Designing a minibinder against a YdcF family protein

How can a small helical protein cover a surface where hydrophobic side chains lie among charged groups and exposed backbone? Burying the former is generally favorable, while polar groups need partners to replace the water they lose. This site on a YdcF family protein from Chitinophaga solisilvae poses that problem.

The target sequence is: MKGIILCLGAPNDDAGNLSRQALDRLQTVAAIYRSNPDLQIACTGGKGIHFNNTALPHYIYAHRYLLQQEIPAAAFTFTVDSANTAEDFRLSAPHIHTLQPEVLIVLTSDFHIPRARLLHNKYTGYPRTLFWPAPSGISAEEMAQLLAHEQRAIAAIEKS

The starting binder, 89 residues long, is: MSREERRERVREVLRLFARFNELQGNDGNPEDVIKVQQELFDLALRLGSIRWILVLADLQNGQDPKELKKFVSFFRKNPDEVALALEED

Modelled complex:
């Protein structure tokens, strides 16, 4: 297997509409896939109070979007019913280690990469991993707020 | 793309990667780190090769700073070697 793009889930609303963060990530996944169609795609994200309160797992909405972007269903490999980033990596680990991709591409929002790297190393630890930052379509002020949140979340993980 | 065009893009990626590494090593402004990352990965996307993705993974995961520094220094001085490596398996 050439490689897997592991797209980390982001919030959707109570109608199943993907957030800007989710769309930014999936648009980057689609661009990478179009340039490298031998890659496979794994979308994470089930249900969670601050994430997805609908009857369907988040990865269903992600798959629907990718199909609308003309990504073939044959490109999808596995999904995980994760409620947070730590579970994204913990639940994906057995799939990744069984499939043995030549490269794992961890795809998430640009501001989220440091926390994703920390949690990947803790729960998946796949040796040939590339962390790919999806550009965020947000203002500089929104970026600063998200970076401050990420700093606090990283500090909490490092103390645990 | 042409061989010369690919070599120029490889030089650009190596320059951006060196800048990224410098910002990380000196506790650079997180927003500046994000901007350099965006430029680096936008260029990597335009190159559109699994071999380049594998090279980026190895560079990003370099766990021996001396070997990473040697690798970057070598390819700055020998851009044709990098271009040839990216075109071959």
């Amino acid at each position: 297997m050439k490689g897997i793009i592991l797209c980390l889930g982001a919030p959707n609303d109570d109608a199943g509409n993907l957030s800007r963060q989710a769309l930014d990530r999936l648009q980057t996944v689609a661009a990478i896939y179009r340039s490298n169609p031998d890659l496979q795609i794994a979308c994470t994200g089930g249900k969670g109070i601050h994430f997805n309160n609908t009857a369907l797992p988040h990865y269903i909405y992600a798959h629907r979007y990718l199909l609308q972007q003309e990504i073939p269903a044959a490109a999808f490999t596995f999904t995980v019913d994760s409620a947070n980033t730590a579970e994204d990596f913990r639940l994906s680990a057995p799939h990744i280690h069984t499939l043995q991709p030549e490269v794992l591409i961890v795809l998430t929002s640009d501001f989220h990469i440091p926390r994703a790297r920390l949690l990947h190393n803790k729960y998946t630890g796949y040796p040939r991993t590339l962390f790919w930052p999806a550009p965020s379509g947000i203002s500089a002020e929104e970026m600063a707020q998200l970076l401050a949140h990420e700093q606090r979340a990283i500090a909490a993980i490092e103390k645990s | 793309m042409s061989r010369e065009e690919r070599r120029e893009r490889v030089r650009e990626v190596l320059r951006l990667f060196a800048r990224f590494n410098e910002l990380q090593g000196n506790d650079g402004n997180p927003e500046d780190v994000i901007k350099v990352q965006q430029e680096l990965f936008d260029l990597a996307l335009r190159l559109g090769s699994i071999r380049w993705i594998l090279v980026l993974a190895d560079l990003q995961n370099g766990q021996d700073p001396k070997e990473l520094k040697k690798f970057v220094s070598f390819f700055r001085k020998n851009p044709d070697e990098v271009a040839l490596a990216l075109e071959e398996d």

All structures and outcomes here are computed predictions about the interface, and none is measured. The binder meets the target through its second and third helices. Each new design is made from, and compared with, the best so far, called the working design.

Problem: What does G62I do in the loop after the binder's third helix?

Solution: It is predicted to improve binding. Neither glycine nor isoleucine keeps a steady contact with the target, so contacts do not explain the gain. A branched residue may restrict the loop's flexibility. G62I enters the working design.

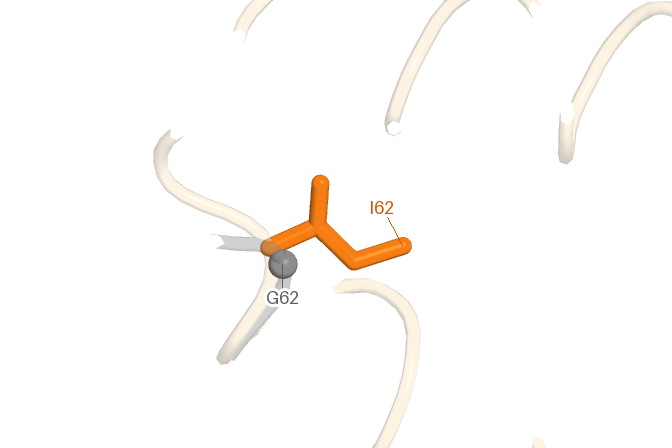
G62I, with the old side chain gray and the new one orange; target residues, blue in close-ups, are too distant to appear here. In every panel, a dashed line is a polar contact in that particular model; the description keeps to bonds found in a majority of the models.

Problem: What follows when Q60D puts an acid on the third helix?

Solution: Predicted binding is about the same. Like glutamine, aspartate rests against target Leu130 and hydrogen-bonds to the backbone of target Phe131. It adds a salt bridge and a backbone hydrogen bond to target Arg117, while binder Pro30 and Gln37 lose contacts. Those losses, or the cost of desolvating a charge, may offset the new bonds. Gln60 stays.

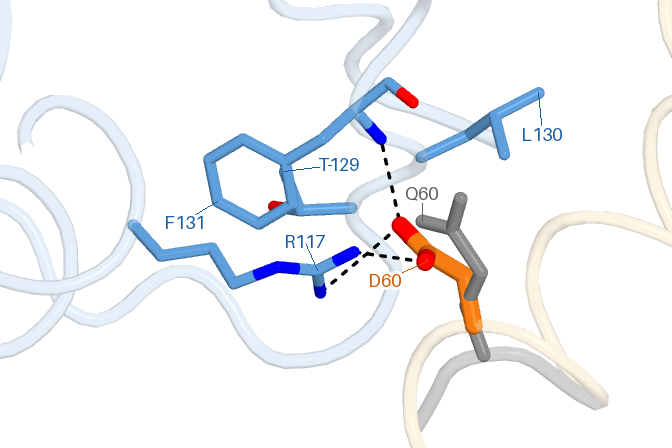
Q60D with target Arg117, Thr129, Leu130 and Phe131.

Problem: How does L56E, a turn earlier on that helix, fare?

Solution: It is predicted to be severely damaging. Both leucine and glutamate lie against target Leu130, so the contact survives but its chemistry changes. A carboxylate beside a hydrocarbon probably sheds water without compensation. The binder keeps Leu56.

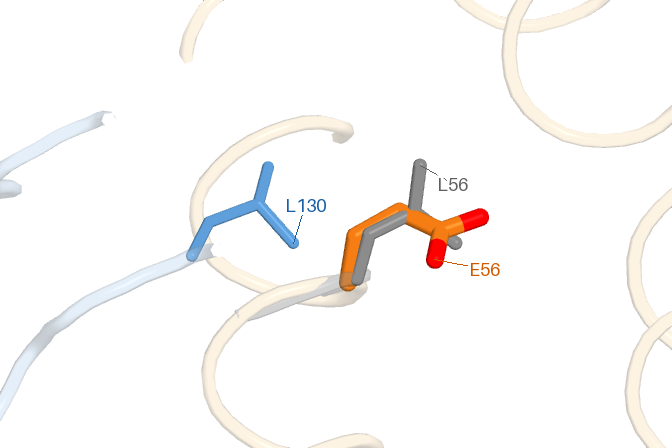
L56E with target Leu130.

Problem: What happens when D58L removes a charge from the third helix?

Solution: Predicted binding is weaker. Binder Asp58 forms a salt bridge with target Arg128, whereas leucine finds no lasting partner. Binder Leu54 also loses touch with that arginine, suggesting that the charge pair holds it in position. Asp58 remains.

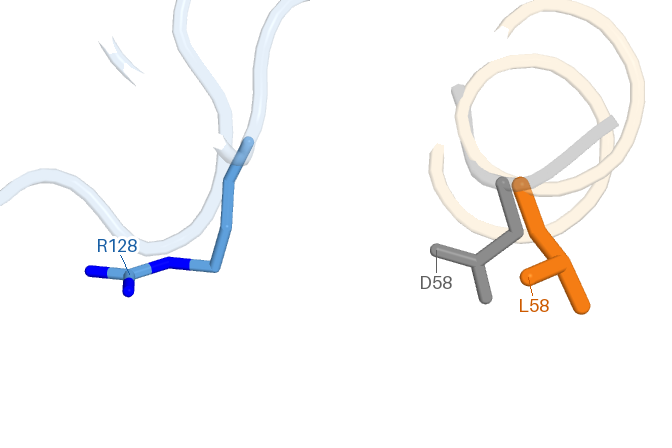
D58L with target Arg128.

Problem: What does L56M do to the third helix's contact with target Leu130?

Solution: It is predicted to be tolerated, with little change. Methionine meets target Leu130 as leucine does. Set beside the glutamate result, this suggests that nonpolar character matters more here than exact shape. The working design is unchanged.

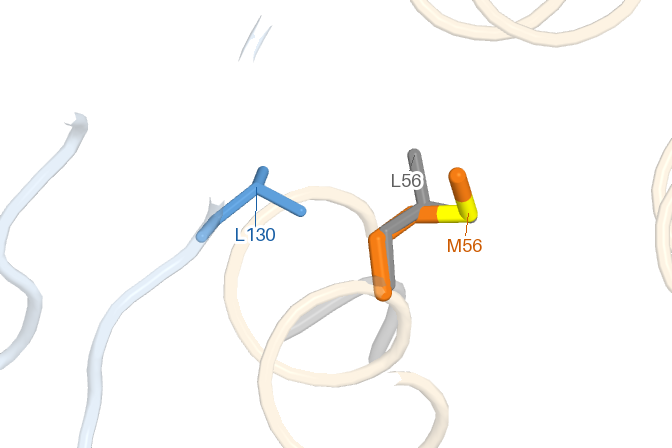
L56M with target Leu130.

Problem: How does Q60I, trading an amide for a branched hydrocarbon, compare?

Solution: It comes out far behind in the prediction. Isoleucine loses the hydrogen bond to the backbone of target Phe131 and only grazes target Leu130, which binder Leu56 also stops touching. Glutamine and aspartate both make that bond, so it plausibly anchors this stretch of helix. Gln60 is retained.

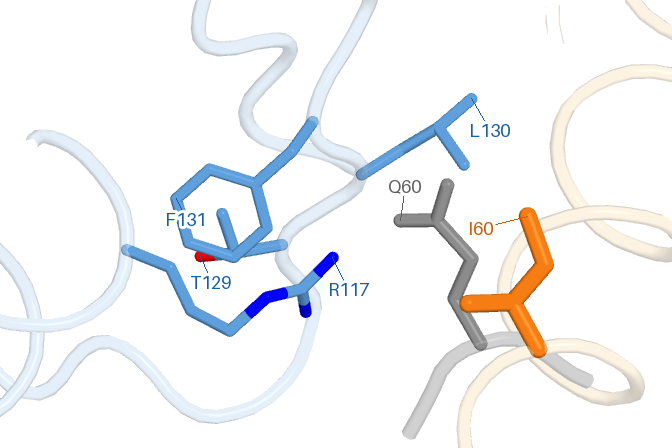
Q60I with target Arg117, Thr129, Leu130 and Phe131.

Problem: What is the effect of N61L at the end of the third helix?

Solution: The predicted effect is negative. Binder Asn61 hydrogen-bonds to the backbone of target Thr129, while leucine merely brushes target Pro127. New contacts at binder Leu45 and Ile50 do not make up the difference. The target's backbone seems to need a polar partner here, and Asn61 stays.

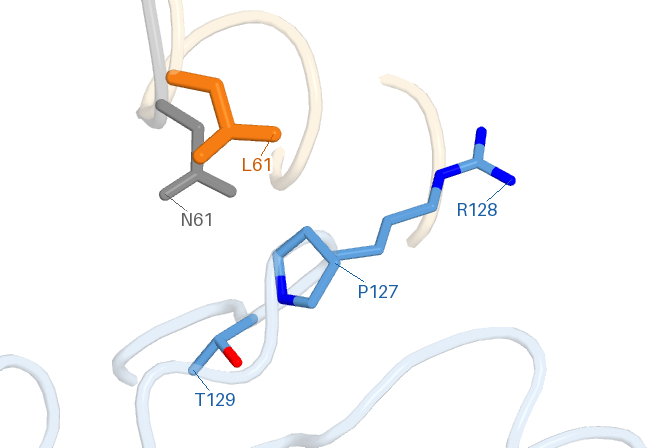
N61L with target Pro127, Arg128 and Thr129.

Problem: What if F41T/L45Y moves the aromatic ring a turn along the second helix?

Solution: The predicted effect is roughly neutral. Binder Phe41 spans target Leu130, Trp132 and Pro133, but threonine reaches only Trp132. Tyrosine keeps leucine's contacts with target Ala31 and Trp132, loses Ile32 and gains a backbone hydrogen bond to Ser35. Binder Gln38 and Ala44 gain contacts too. Gains and losses may cancel, though the two mutations cannot be judged separately. Neither is kept.

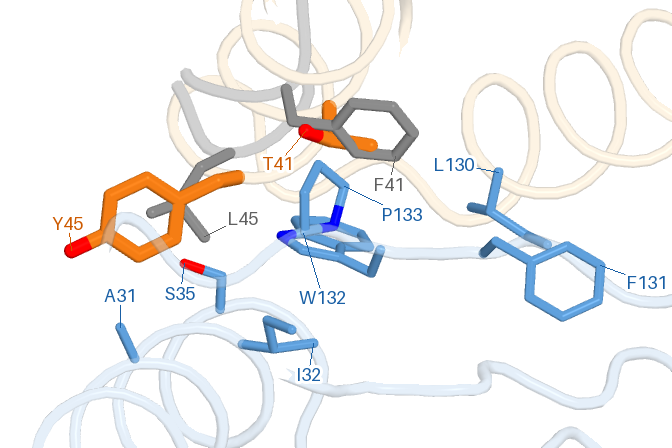
F41T/L45Y with target residues including Ala31, Ser35, Leu130, Trp132 and Pro133.

Problem: What does I50F do near the start of the third helix?

Solution: It is predicted to be advantageous. Isoleucine offers only a backbone hydrogen bond to target Asn36. Phenylalanine preserves it and settles among target Lys2, Leu39, Glu102 and Val103. The ring probably covers hydrophobic surface that isoleucine misses, including the carbon stems of the charged residues, outweighing contacts lost elsewhere. I50F joins the working design.

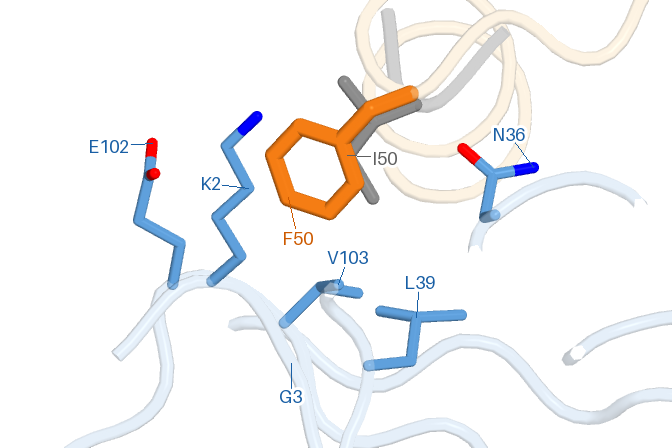
I50F with target Lys2, Gly3, Asn36, Leu39, Glu102 and Val103.

Problem: How does E31I/L45N, changing both ends of the second helix, turn out?

Solution: Predicted binding is essentially unchanged. Binder residue 31 shifts from target Leu147 to Met143. Binder Asn45 gives up leucine's contact with target Ile32 but stays against Trp132, hydrogen-bonds to the backbone of Ala31 and makes a backbone hydrogen bond to Ser35. Polar bonds may stand in for nonpolar contact here. The pair is not carried forward.

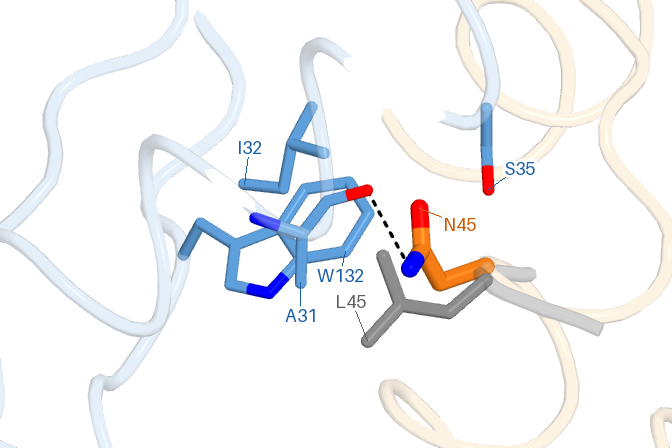
L45N with target Ala31, Ile32, Ser35 and Trp132.

Problem: What comes of D42R/I53L, a charge reversal on the second helix and a change of branching on the third?

Solution: Predicted binding is stronger, though the contacts do not show why. Binder residue 42 has no steady target partner before or after. Leu53 keeps isoleucine's contacts with target Asn36 and Trp132 but loses Ile105, and binder Gln38 loses its hydrogen bond to target Asp110. Leucine's greater helix propensity or altered electrostatics might contribute, but neither mutation can take the credit alone. Both are carried forward.

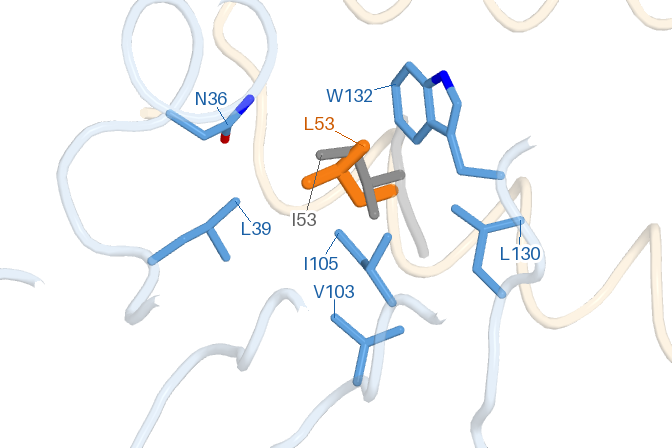
I53L with target Asn36, Leu39, Val103, Ile105, Leu130 and Trp132.

Problem: What changes when F50Y adds a hydroxyl to the binder's ring?

Solution: It is predicted to impair binding. Tyrosine keeps phenylalanine's contacts and adds hydrogen bonds to target Glu102 and the backbone of target Lys2, so contacts alone do not explain the loss. Perhaps these bonds fail to repay the cost of taking the hydroxyl out of water. Phe50 stays.

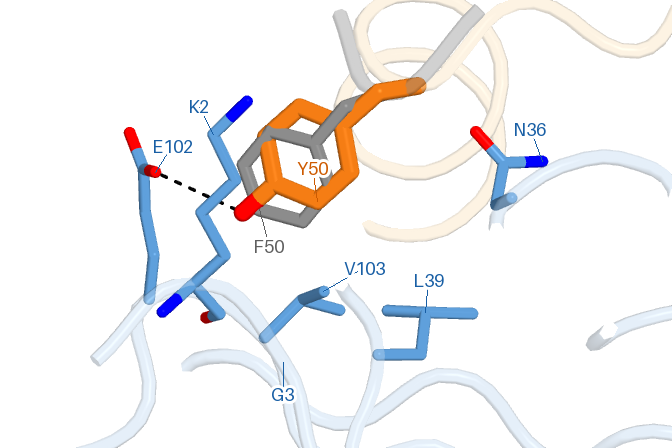
F50Y with target Lys2, Gly3, Asn36, Leu39, Glu102 and Val103.

Problem: How does the third helix respond to L53N?

Solution: This design comes out behind in the prediction. Leucine sits against target Asn36 and Trp132, whereas asparagine only skims them, along with Val103 and Leu130. Binder Leu54 also loses contact with target Glu102. A small polar amide probably fills this largely hydrophobic space poorly. Leu53 is retained.

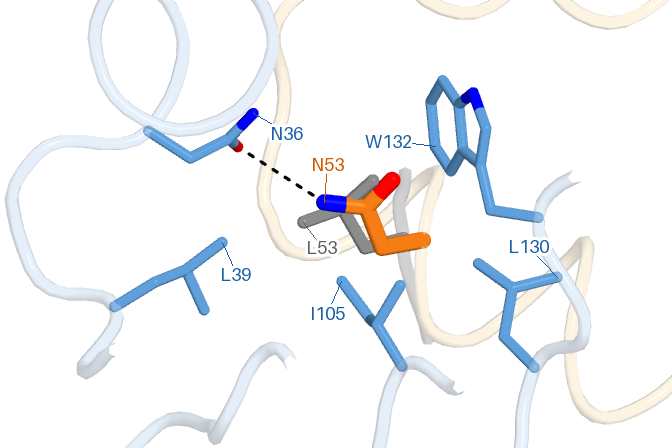
L53N with target Asn36, Leu39, Ile105, Leu130 and Trp132.

Problem: What does L45I, swapping isomers on the second helix, do?

Solution: It is predicted to be tolerated, without clear gain. Isoleucine keeps the contacts with target Ala31 and Trp132, loses Ile32 and adds a backbone hydrogen bond to Ser35. The tyrosine and asparagine designs make a similar trade, suggesting a permissive position. Leu45 remains.

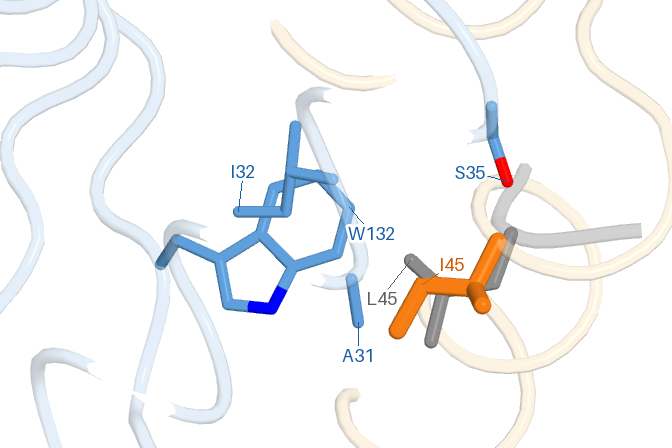
L45I with target Ala31, Ile32, Ser35 and Trp132.

Problem: What happens when G48H adds a side chain to the loop between the second and third helices?

Solution: The predicted effect is negative. Glycine lightly touches target Ser35 and Asn36, while histidine leans more firmly on Ser35 alone. The contacts give no clear reason, but the turn may need glycine's small size or backbone freedom. Gly48 stays.

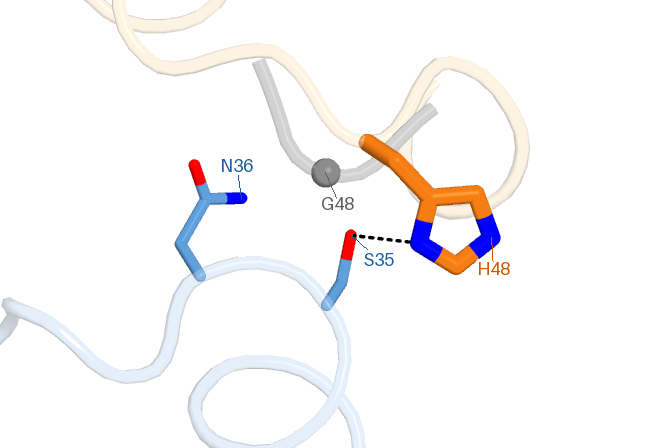
G48H with target Ser35 and Asn36.

The best design overall carries D42R/I50F/I53L/G62I. It comes out far ahead of the start in the prediction, and its interface is modelled with confidence.

Its sequence is: MSREERRERVREVLRLFARFNELQGNDGNPEDVIKVQQELFRLALRLGSFRWLLVLADLQNIQDPKELKKFVSFFRKNPDEVALALEED

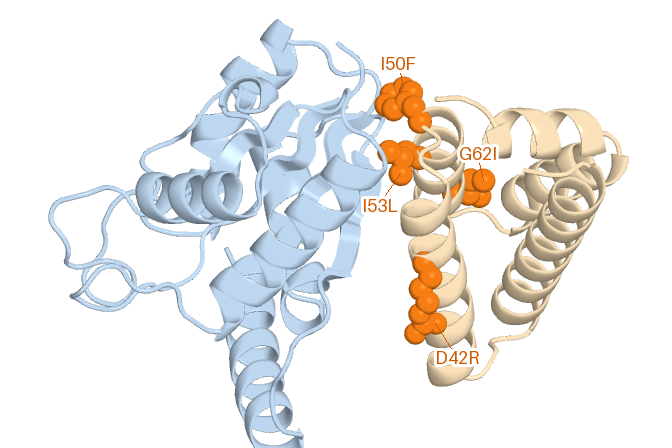
The final complex, with the target pale blue, the binder pale orange and the side chains that differ from the start as orange spheres.

What, then, does this target want? The predictions favor a hydrophobic center, with binder Phe41, Ala44, Leu45 and Leu53 around target Trp132, and binder Leu56 and Ala57 against target Leu130. Beside it, binder Phe50 and Leu54 cover target Glu102 and Val103. Position 50 does best with phenylalanine among the residues tried, position 56 accepts leucine or methionine, and position 45 allows more variety.

Along the edge, the predictions favor polar partners: binder Asp58 for target Arg128, glutamine or aspartate at position 60 for the backbone of target Phe131, and binder Asn61 for the backbone of target Thr129. They also favor keeping Ile62, and Arg42 together with Leu53, although Ile62 and Arg42 make no steady target contact. They argue against hydrocarbon side chains at binder positions 58, 60 and 61, an acid at 56, a small amide at 53, a ring hydroxyl at 50 and histidine in place of Gly48.